# Substitutions in a nanobody against a glycosyl-hydrolase 97 domain

An isoleucine in a loop marked the site, offering both a hydrophobic side chain and a backbone open to hydrogen bonding. It belonged to the target, a glycosyl-hydrolase 97 C-terminal oligomerisation domain-containing protein from Bacteroidota. All structures, gains, losses and ties below were computed, not measured.

Target sequence: MKKVPTTWDETLFVEGYPGDYVVLARRKGNNWYIAGINAEKKPKKLKLTLPMLGGKIPLLYNTNKANEPIMQVMYVNKKGKVFVTMQPESGFVIVL

Starting nanobody: QVQLQESGGGLVQAGGSLRLSCVASGRLSSARPRVWFRQAPGKERKFVAAILRSSTSYAESVKGRFTISRDNAKNTVHLQMNSLKPEDTAVYYCHSRDYRRGKDYWGKGTQVTVSS

The two are predicted to dock like this:
Amino acid sequence: MKKVPTTWDETLFVEGYPGDYVVLARRKGNNWYIAGINAEKKPKKLKLTLPMLGGKIPLLYNTNKANEPIMQVMYVNKKGKVFVTMQPESGFVIVL
Amino acid sequence: QVQLQESGGGLVQAGGSLRLSCVASGRLSSARPRVWFRQAPGKERKFVAAILRSSTSYAESVKGRFTISRDNAKNTVHLQMNSLKPEDTAVYYCHSRDYRRGKDYWGKGTQVTVSS
Repeated sequence: MKKVPTTWDETLFVEGYPGDYVVLARRKGNNWYIAGINAEKKPKKLKLTLPMLGGKIPLLYNTNKANEPIMQVMYVNKKGKVFVTMQPESGFVIVL
Repeated sequence: QVQLQESGGGLVQAGGSLRLSCVASGRLSSARPRVWFRQAPGKERKFVAAILRSSTSYAESVKGRFTISRDNAKNTVHLQMNSLKPEDTAVYYCHSRDYRRGKDYWGKGTQVTVSS
């Protein structure tokens, strides 16, 4: 896994509500990290607009229904539409 | 430096099958993704399929017809294309991205032509 920076050039709030879930986008140089955390006890399906990922092939680190870590390639259309499901009390990271 | 080389393209009738191969040279390990794109004449390059370790992803237009697989011993990724349609006619490109460095590597492409 790529080492995550400890300082950031840019931080964007994407969406969320405190205590329920949050999605942030952070940039260091030309690399983007989108992280989501689901504090709820039920799955959360997200439709995100992330223009920085448009037309690109980031990596998705997530958790499946069996609560196992997964890593997969995702293709993001030019409009930046991203679909991610967060399991209960879990999260994801998208790396570009 | 990583070099990607596609092979296995050709002319096939609709309903037929082809198997594409992408061989990587250099330091491209199986822990890095391999991606197939295609580009029809006058069109944008479009995503087809990707593999990263055991995880696979497919464009909706090819699900159920195309299968991506990896042969780690030969540093090769395959795209099995079944039930081919004229709309699948394109140059097929193999791609990998070094996410640490933000670098993209592309093969030269292999032509697939599906006739009615």

Numbering runs sequentially along each chain, not by an antibody scheme. Initially, binder F37, H95 and Y99 packed against that isoleucine, target I57. CDR2 lay along target M71, Q72 and V73, and framework E44 formed a salt bridge with target K78.

## P to Y at position 33, R to Y at position 100

These two tyrosines on the target: probable large impairment of predicted binding. In CDR1, P33 had rested on target V73, while R100 in CDR3 had grazed target K2. The variant had no reliable pose, and neither substitution could be blamed alone.

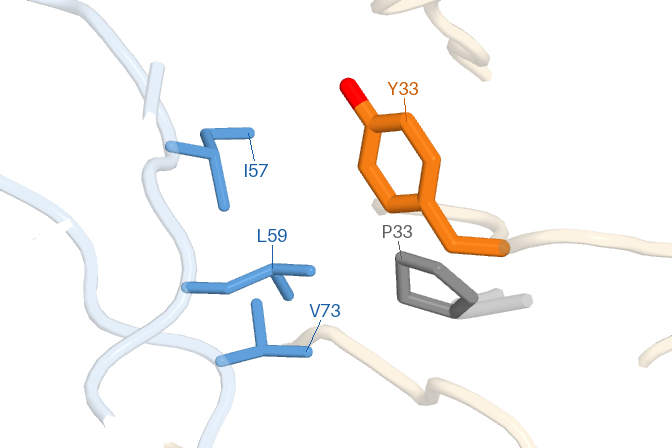
P to Y at position 33 near target I57, L59 and V73, with the old side chain gray, the new one orange and target residues blue. Throughout, dashed lines are the polar contacts of just the one model drawn; the text counts only contacts that most of the models share.

## R to F at position 97, R to L at position 100

Flag on this CDR3 pair: possible large loss of predicted affinity. R97 had lightly touched target I57 and L96, and R100 had brushed K2. Exchanging both charges for hydrophobic groups left the pose uncertain, and those faint contacts did not explain why.

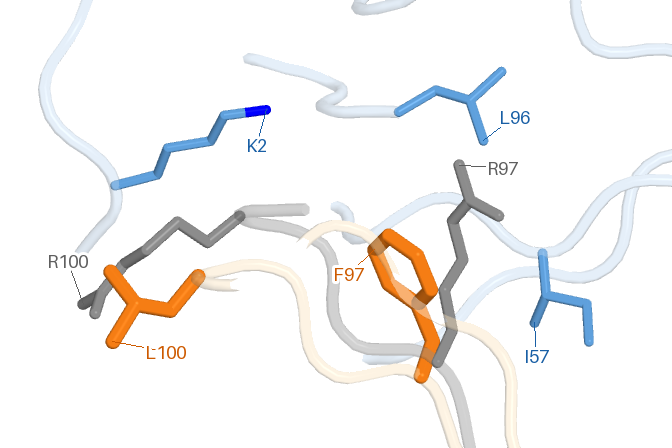
R to F at position 97 and R to L at position 100, laid onto the earlier pose near target K2, I57 and L96.

## L to F at position 52, R to S at position 101

Applied to the starting design, these substitutions favored predicted binding, and both were carried forward. In CDR2, L52 had contacted target M71, Q72 and V73; F52 lay against L59 and V73, plausibly suiting that hydrophobic surface. Binder S55 gained a hydrogen bond to the target V73 backbone, F47 reached I57, and Y99 traded P58 for L96. Neither residue at CDR3 position 101 made lasting contact, but the credit could not be divided.

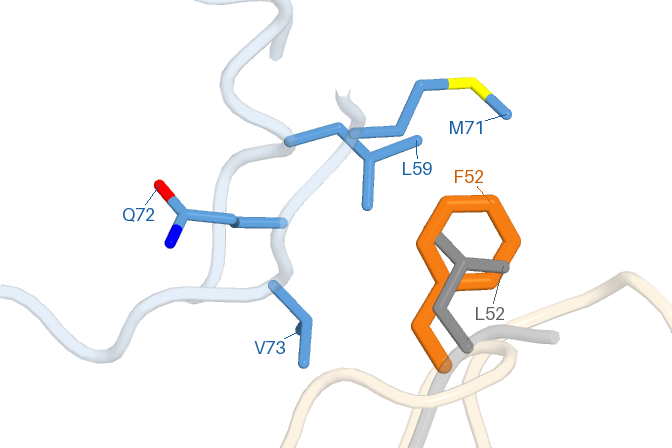
L to F at position 52, with target L59, M71, Q72 and V73.

## R to S at position 100

Serine here: probably a wash for predicted binding, and it was not kept. R100 had no stable contact in the best design so far. S100 made a backbone hydrogen bond to target N31, without evident benefit.

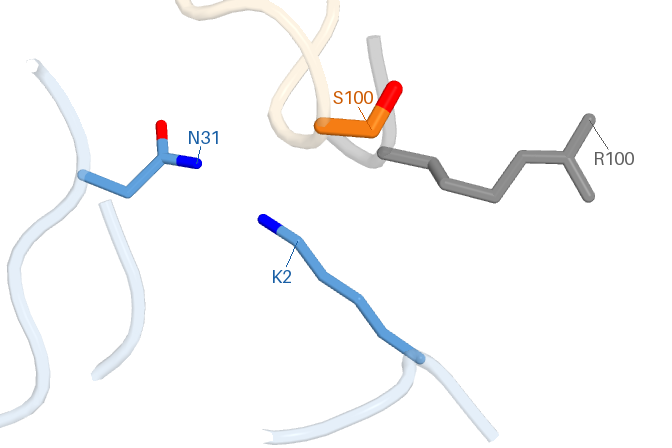
R to S at position 100, with target K2 and N31.

## R to Y at position 53, S to V at position 55

Flag on this CDR2 pair: possible steep drop in predicted affinity. R53 had leaned on target M71, while S55 had touched Q72 and hydrogen-bonded to the V73 backbone. No dependable pose emerged. Valine's lack of a hydroxyl may have contributed, though both residues changed together.

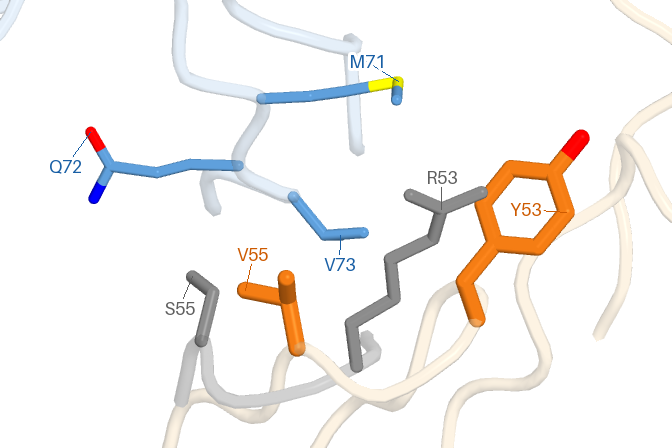
S to V at position 55 and R to Y at position 53, with target M71, Q72 and V73.

## S to F at position 55

Applied to the best design so far, phenylalanine disfavored predicted binding. The contacts of S55 with target Q72 and V73 gave way to an uncertain pose. This single substitution suggested that a small polar residue suited the strand's backbone better than a bulky ring.

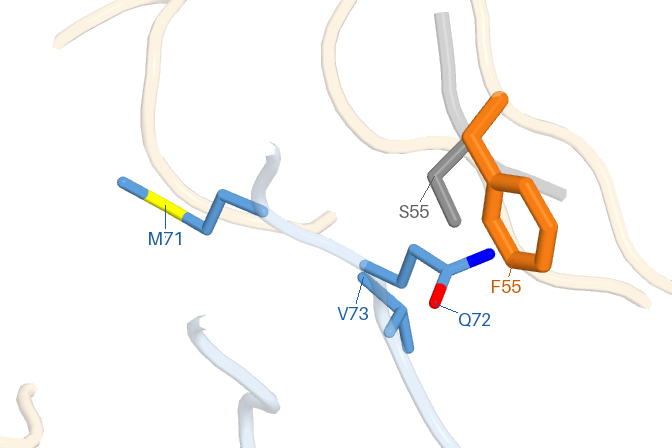
S to F at position 55, with target M71, Q72 and V73.

## S to G at position 57

Glycine in CDR2: probable impairment of modelled binding. Binder S57 had packed against target V73, whereas G57 held no contact, and S55 lost its hydrogen bond to V73. New contacts from binder F52 to target Q72 and binder Y99 to target P58 apparently did not compensate.

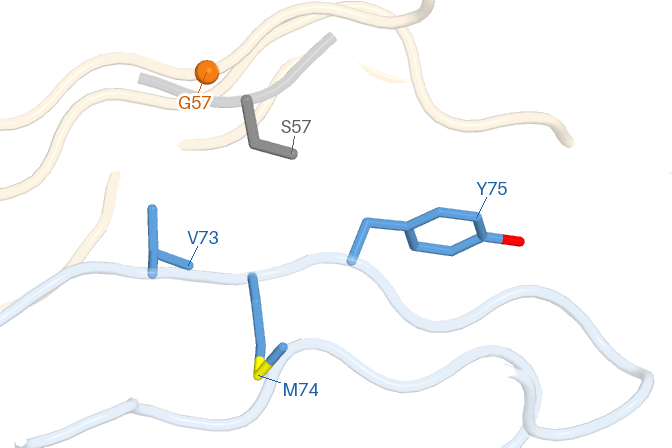
S to G at binder position 57, with target V73, M74 and Y75.

## S to T at position 57

Flag on threonine: possibly no change in predicted affinity, so serine stayed. The surrounding contacts shifted as they had with glycine, including the lost S55 bond. However, binder T57 went from serine's packing to its own hydrogen bond with the target V73 backbone, which may have made up the difference.

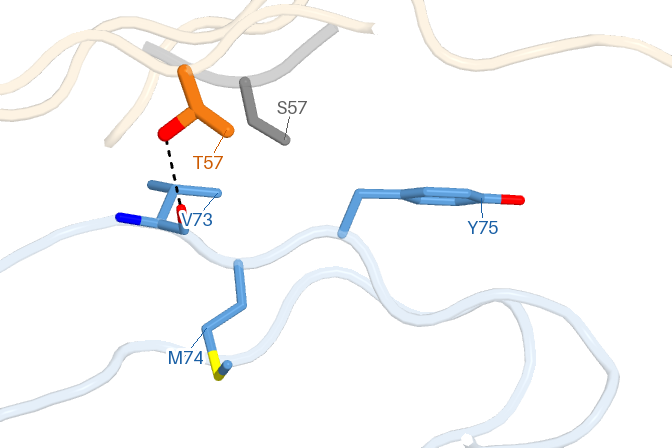
S to T at binder position 57, with target V73, M74 and Y75.

## R to L at position 53, S to V at position 55

Applied to the best design so far, this pair strongly disfavored predicted binding. No trustworthy pose replaced the contacts of R53 and S55 along target M71 to V73. Valine was common to both double substitutions here, casting suspicion on it, but both also removed R53.

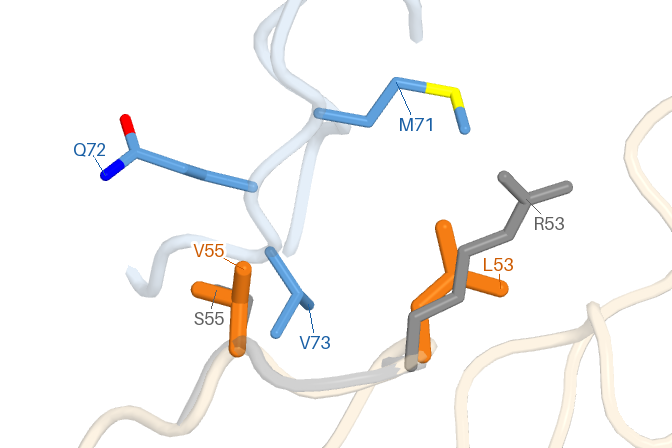
S to V at position 55 and R to L at position 53, laid onto the earlier pose near target M71, Q72 and V73.

## T to I at position 56

Isoleucine in CDR2: probable improvement in predicted binding, and it joined the best design so far. Neither T56 nor I56 touched the target consistently, so contacts did not explain the gain.

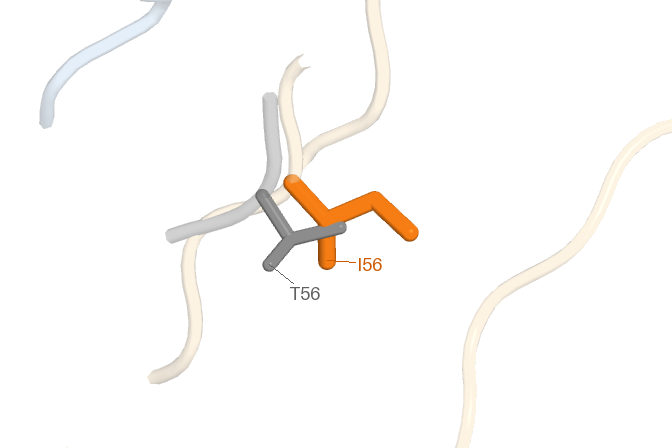
T to I at position 56, with no target residue close enough to draw.

## S to R at position 57

Flag on arginine: possible loss of predicted affinity. Binder S57 had only skimmed target V73 and Y75. In a different pose, R57 hydrogen-bonded to the backbones of target I57 and V95 and lay against I57, P58 and L59. The long side chain may have fitted poorly in the earlier arrangement.

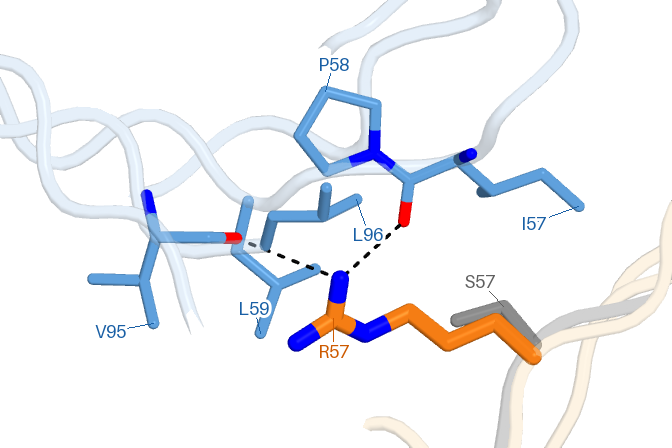
S to R at binder position 57, the old binder laid onto the new pose, with target I57, P58, L59, V95 and L96.

## A to P at position 50

Applied to the best design so far, proline disfavored modelled binding. Both A50 and P50 in CDR2 met target V73, and binder H95 gained contact with target I57. The contacts gave no reason for the loss; proline may have strained the binder's backbone.

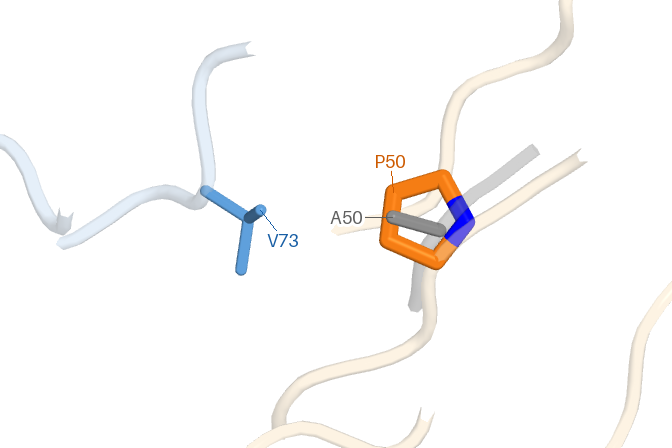
A to P at position 50, beside target V73.

## P to V at position 33

Valine in CDR1: probable large improvement in predicted binding, and it was carried forward. P33 had packed against target V73, yet V33 only brushed V73 and I57. Binder S55 and S57 gained packing on V73, while Y99 lost its packing on target I57. Replacing the rigid proline may have let CDR2 settle against the strand.

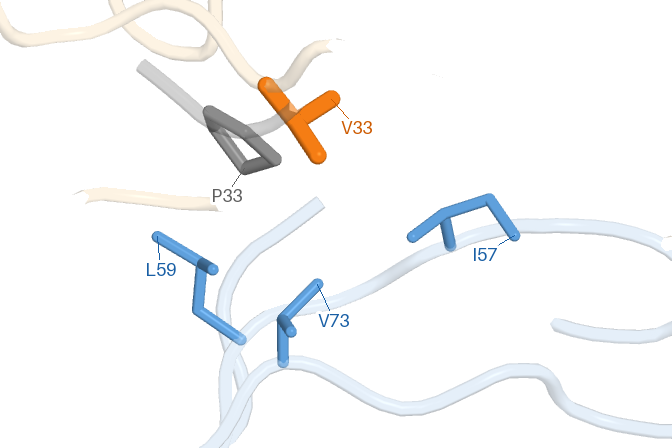
P to V at position 33, with target I57, L59 and V73.

## S to I at position 57, S to F at position 101

Flag on this pair: possible decline in predicted affinity. Isoleucine extended the serine's contact with target V73 to M74 and Y75, while F101 added a faint touch of target N30 to that of N31. Binder F52 reached Q72, but S55 stopped packing on V73. The broader contact did not help, and neither substitution was tested alone.

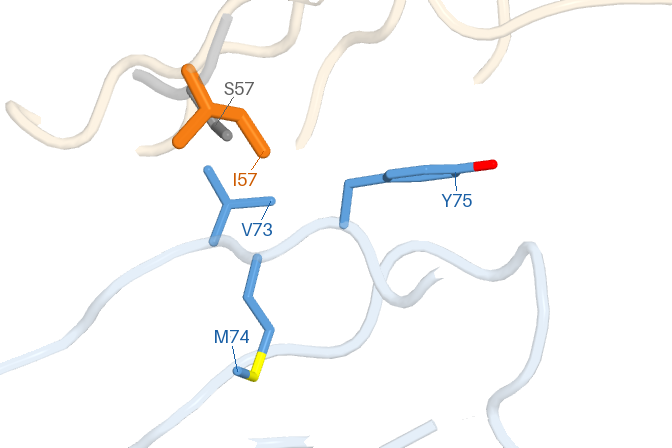
S to I at binder position 57, with target V73, M74 and Y75.

## R to S at position 100

Applied to the updated best design so far, serine was neutral for predicted binding, and arginine stayed. Both made a backbone hydrogen bond to target N31, which presumably needed no particular side chain.

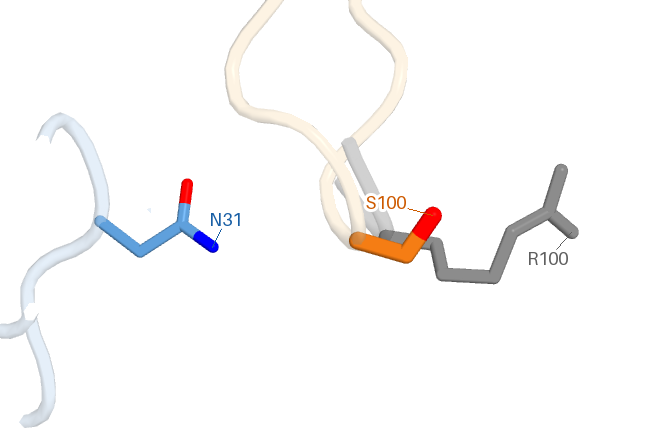
R to S at position 100, beside target N31.

## Y to H at position 99

Histidine in CDR3: probable severe impairment of predicted binding. Like Y99, H99 hydrogen-bonded to the target I57 backbone and contacted L59 and L96. It also reached V95, while binder S55 lost its packing on V73. With the contacts so similar, the smaller, more polar ring may have covered this hydrophobic patch less well.

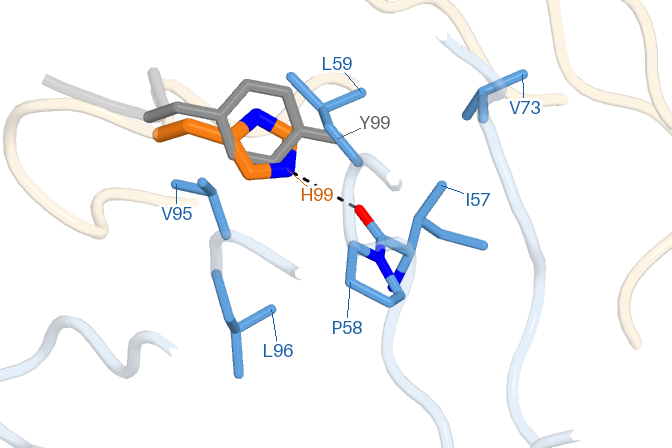
Y to H at position 99, with target I57, P58, L59, V73, V95 and L96.

## A to N at position 31

Flag on asparagine in CDR1: possibly no effect on predicted affinity, and it was not adopted. Neither residue at binder position 31 kept contact with the target, consistent with a tolerant position.

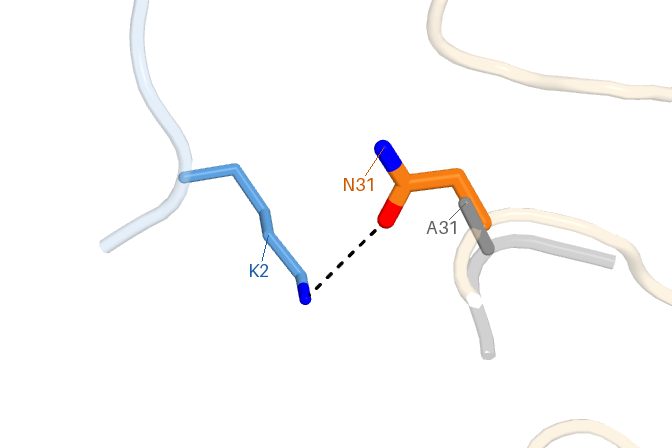
A to N at binder position 31, with target K2.

## The final design and what the target favored

The best design overall carried P to V at position 33, L to F at position 52, T to I at position 56 and R to S at position 101. Its predicted binding was far better than the start's, with a confidently modelled interface.

Final nanobody: QVQLQESGGGLVQAGGSLRLSCVASGRLSSARVRVWFRQAPGKERKFVAAIFRSSISYAESVKGRFTISRDNAKNTVHLQMNSLKPEDTAVYYCHSRDYRSGKDYWGKGTQVTVSS

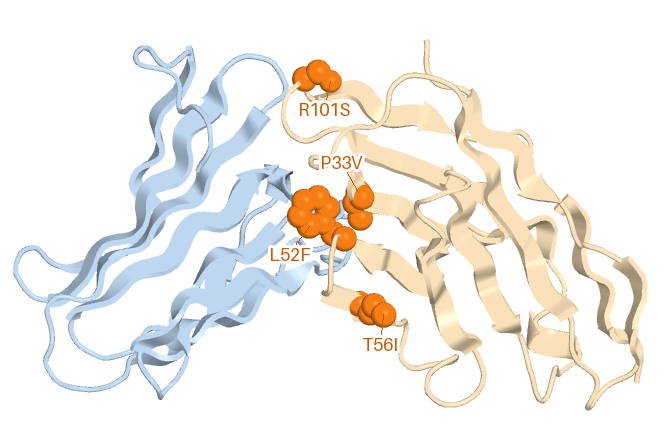
The whole final complex, target pale blue and binder pale orange, with side chains that differ from the start as orange spheres.

The predictions favored hydrophobic cover for target I57, L59, V73 and L96, supplied by binder V35, F37, F47, F52 and Y99, with tyrosine much preferred to histidine at 99. Hydrogen bonds ran from binder S55, R97 and Y99 to the backbones of target V73, N30 and I57, respectively. Binder R53 on target M71 and the salt bridge from binder E44 to target K78 persisted, though neither was tested alone.

Along the target's strand, the predictions favored small polar binder residues: serine at 55, and serine or threonine at 57. Valine at 33 and isoleucine at 56 helped with little or no direct contact. The models argued against proline at 50, glycine or arginine at 57, phenylalanine at 55, and paired hydrophobic replacements at 53 and 55, 97 and 100, 33 and 100, or 57 and 101.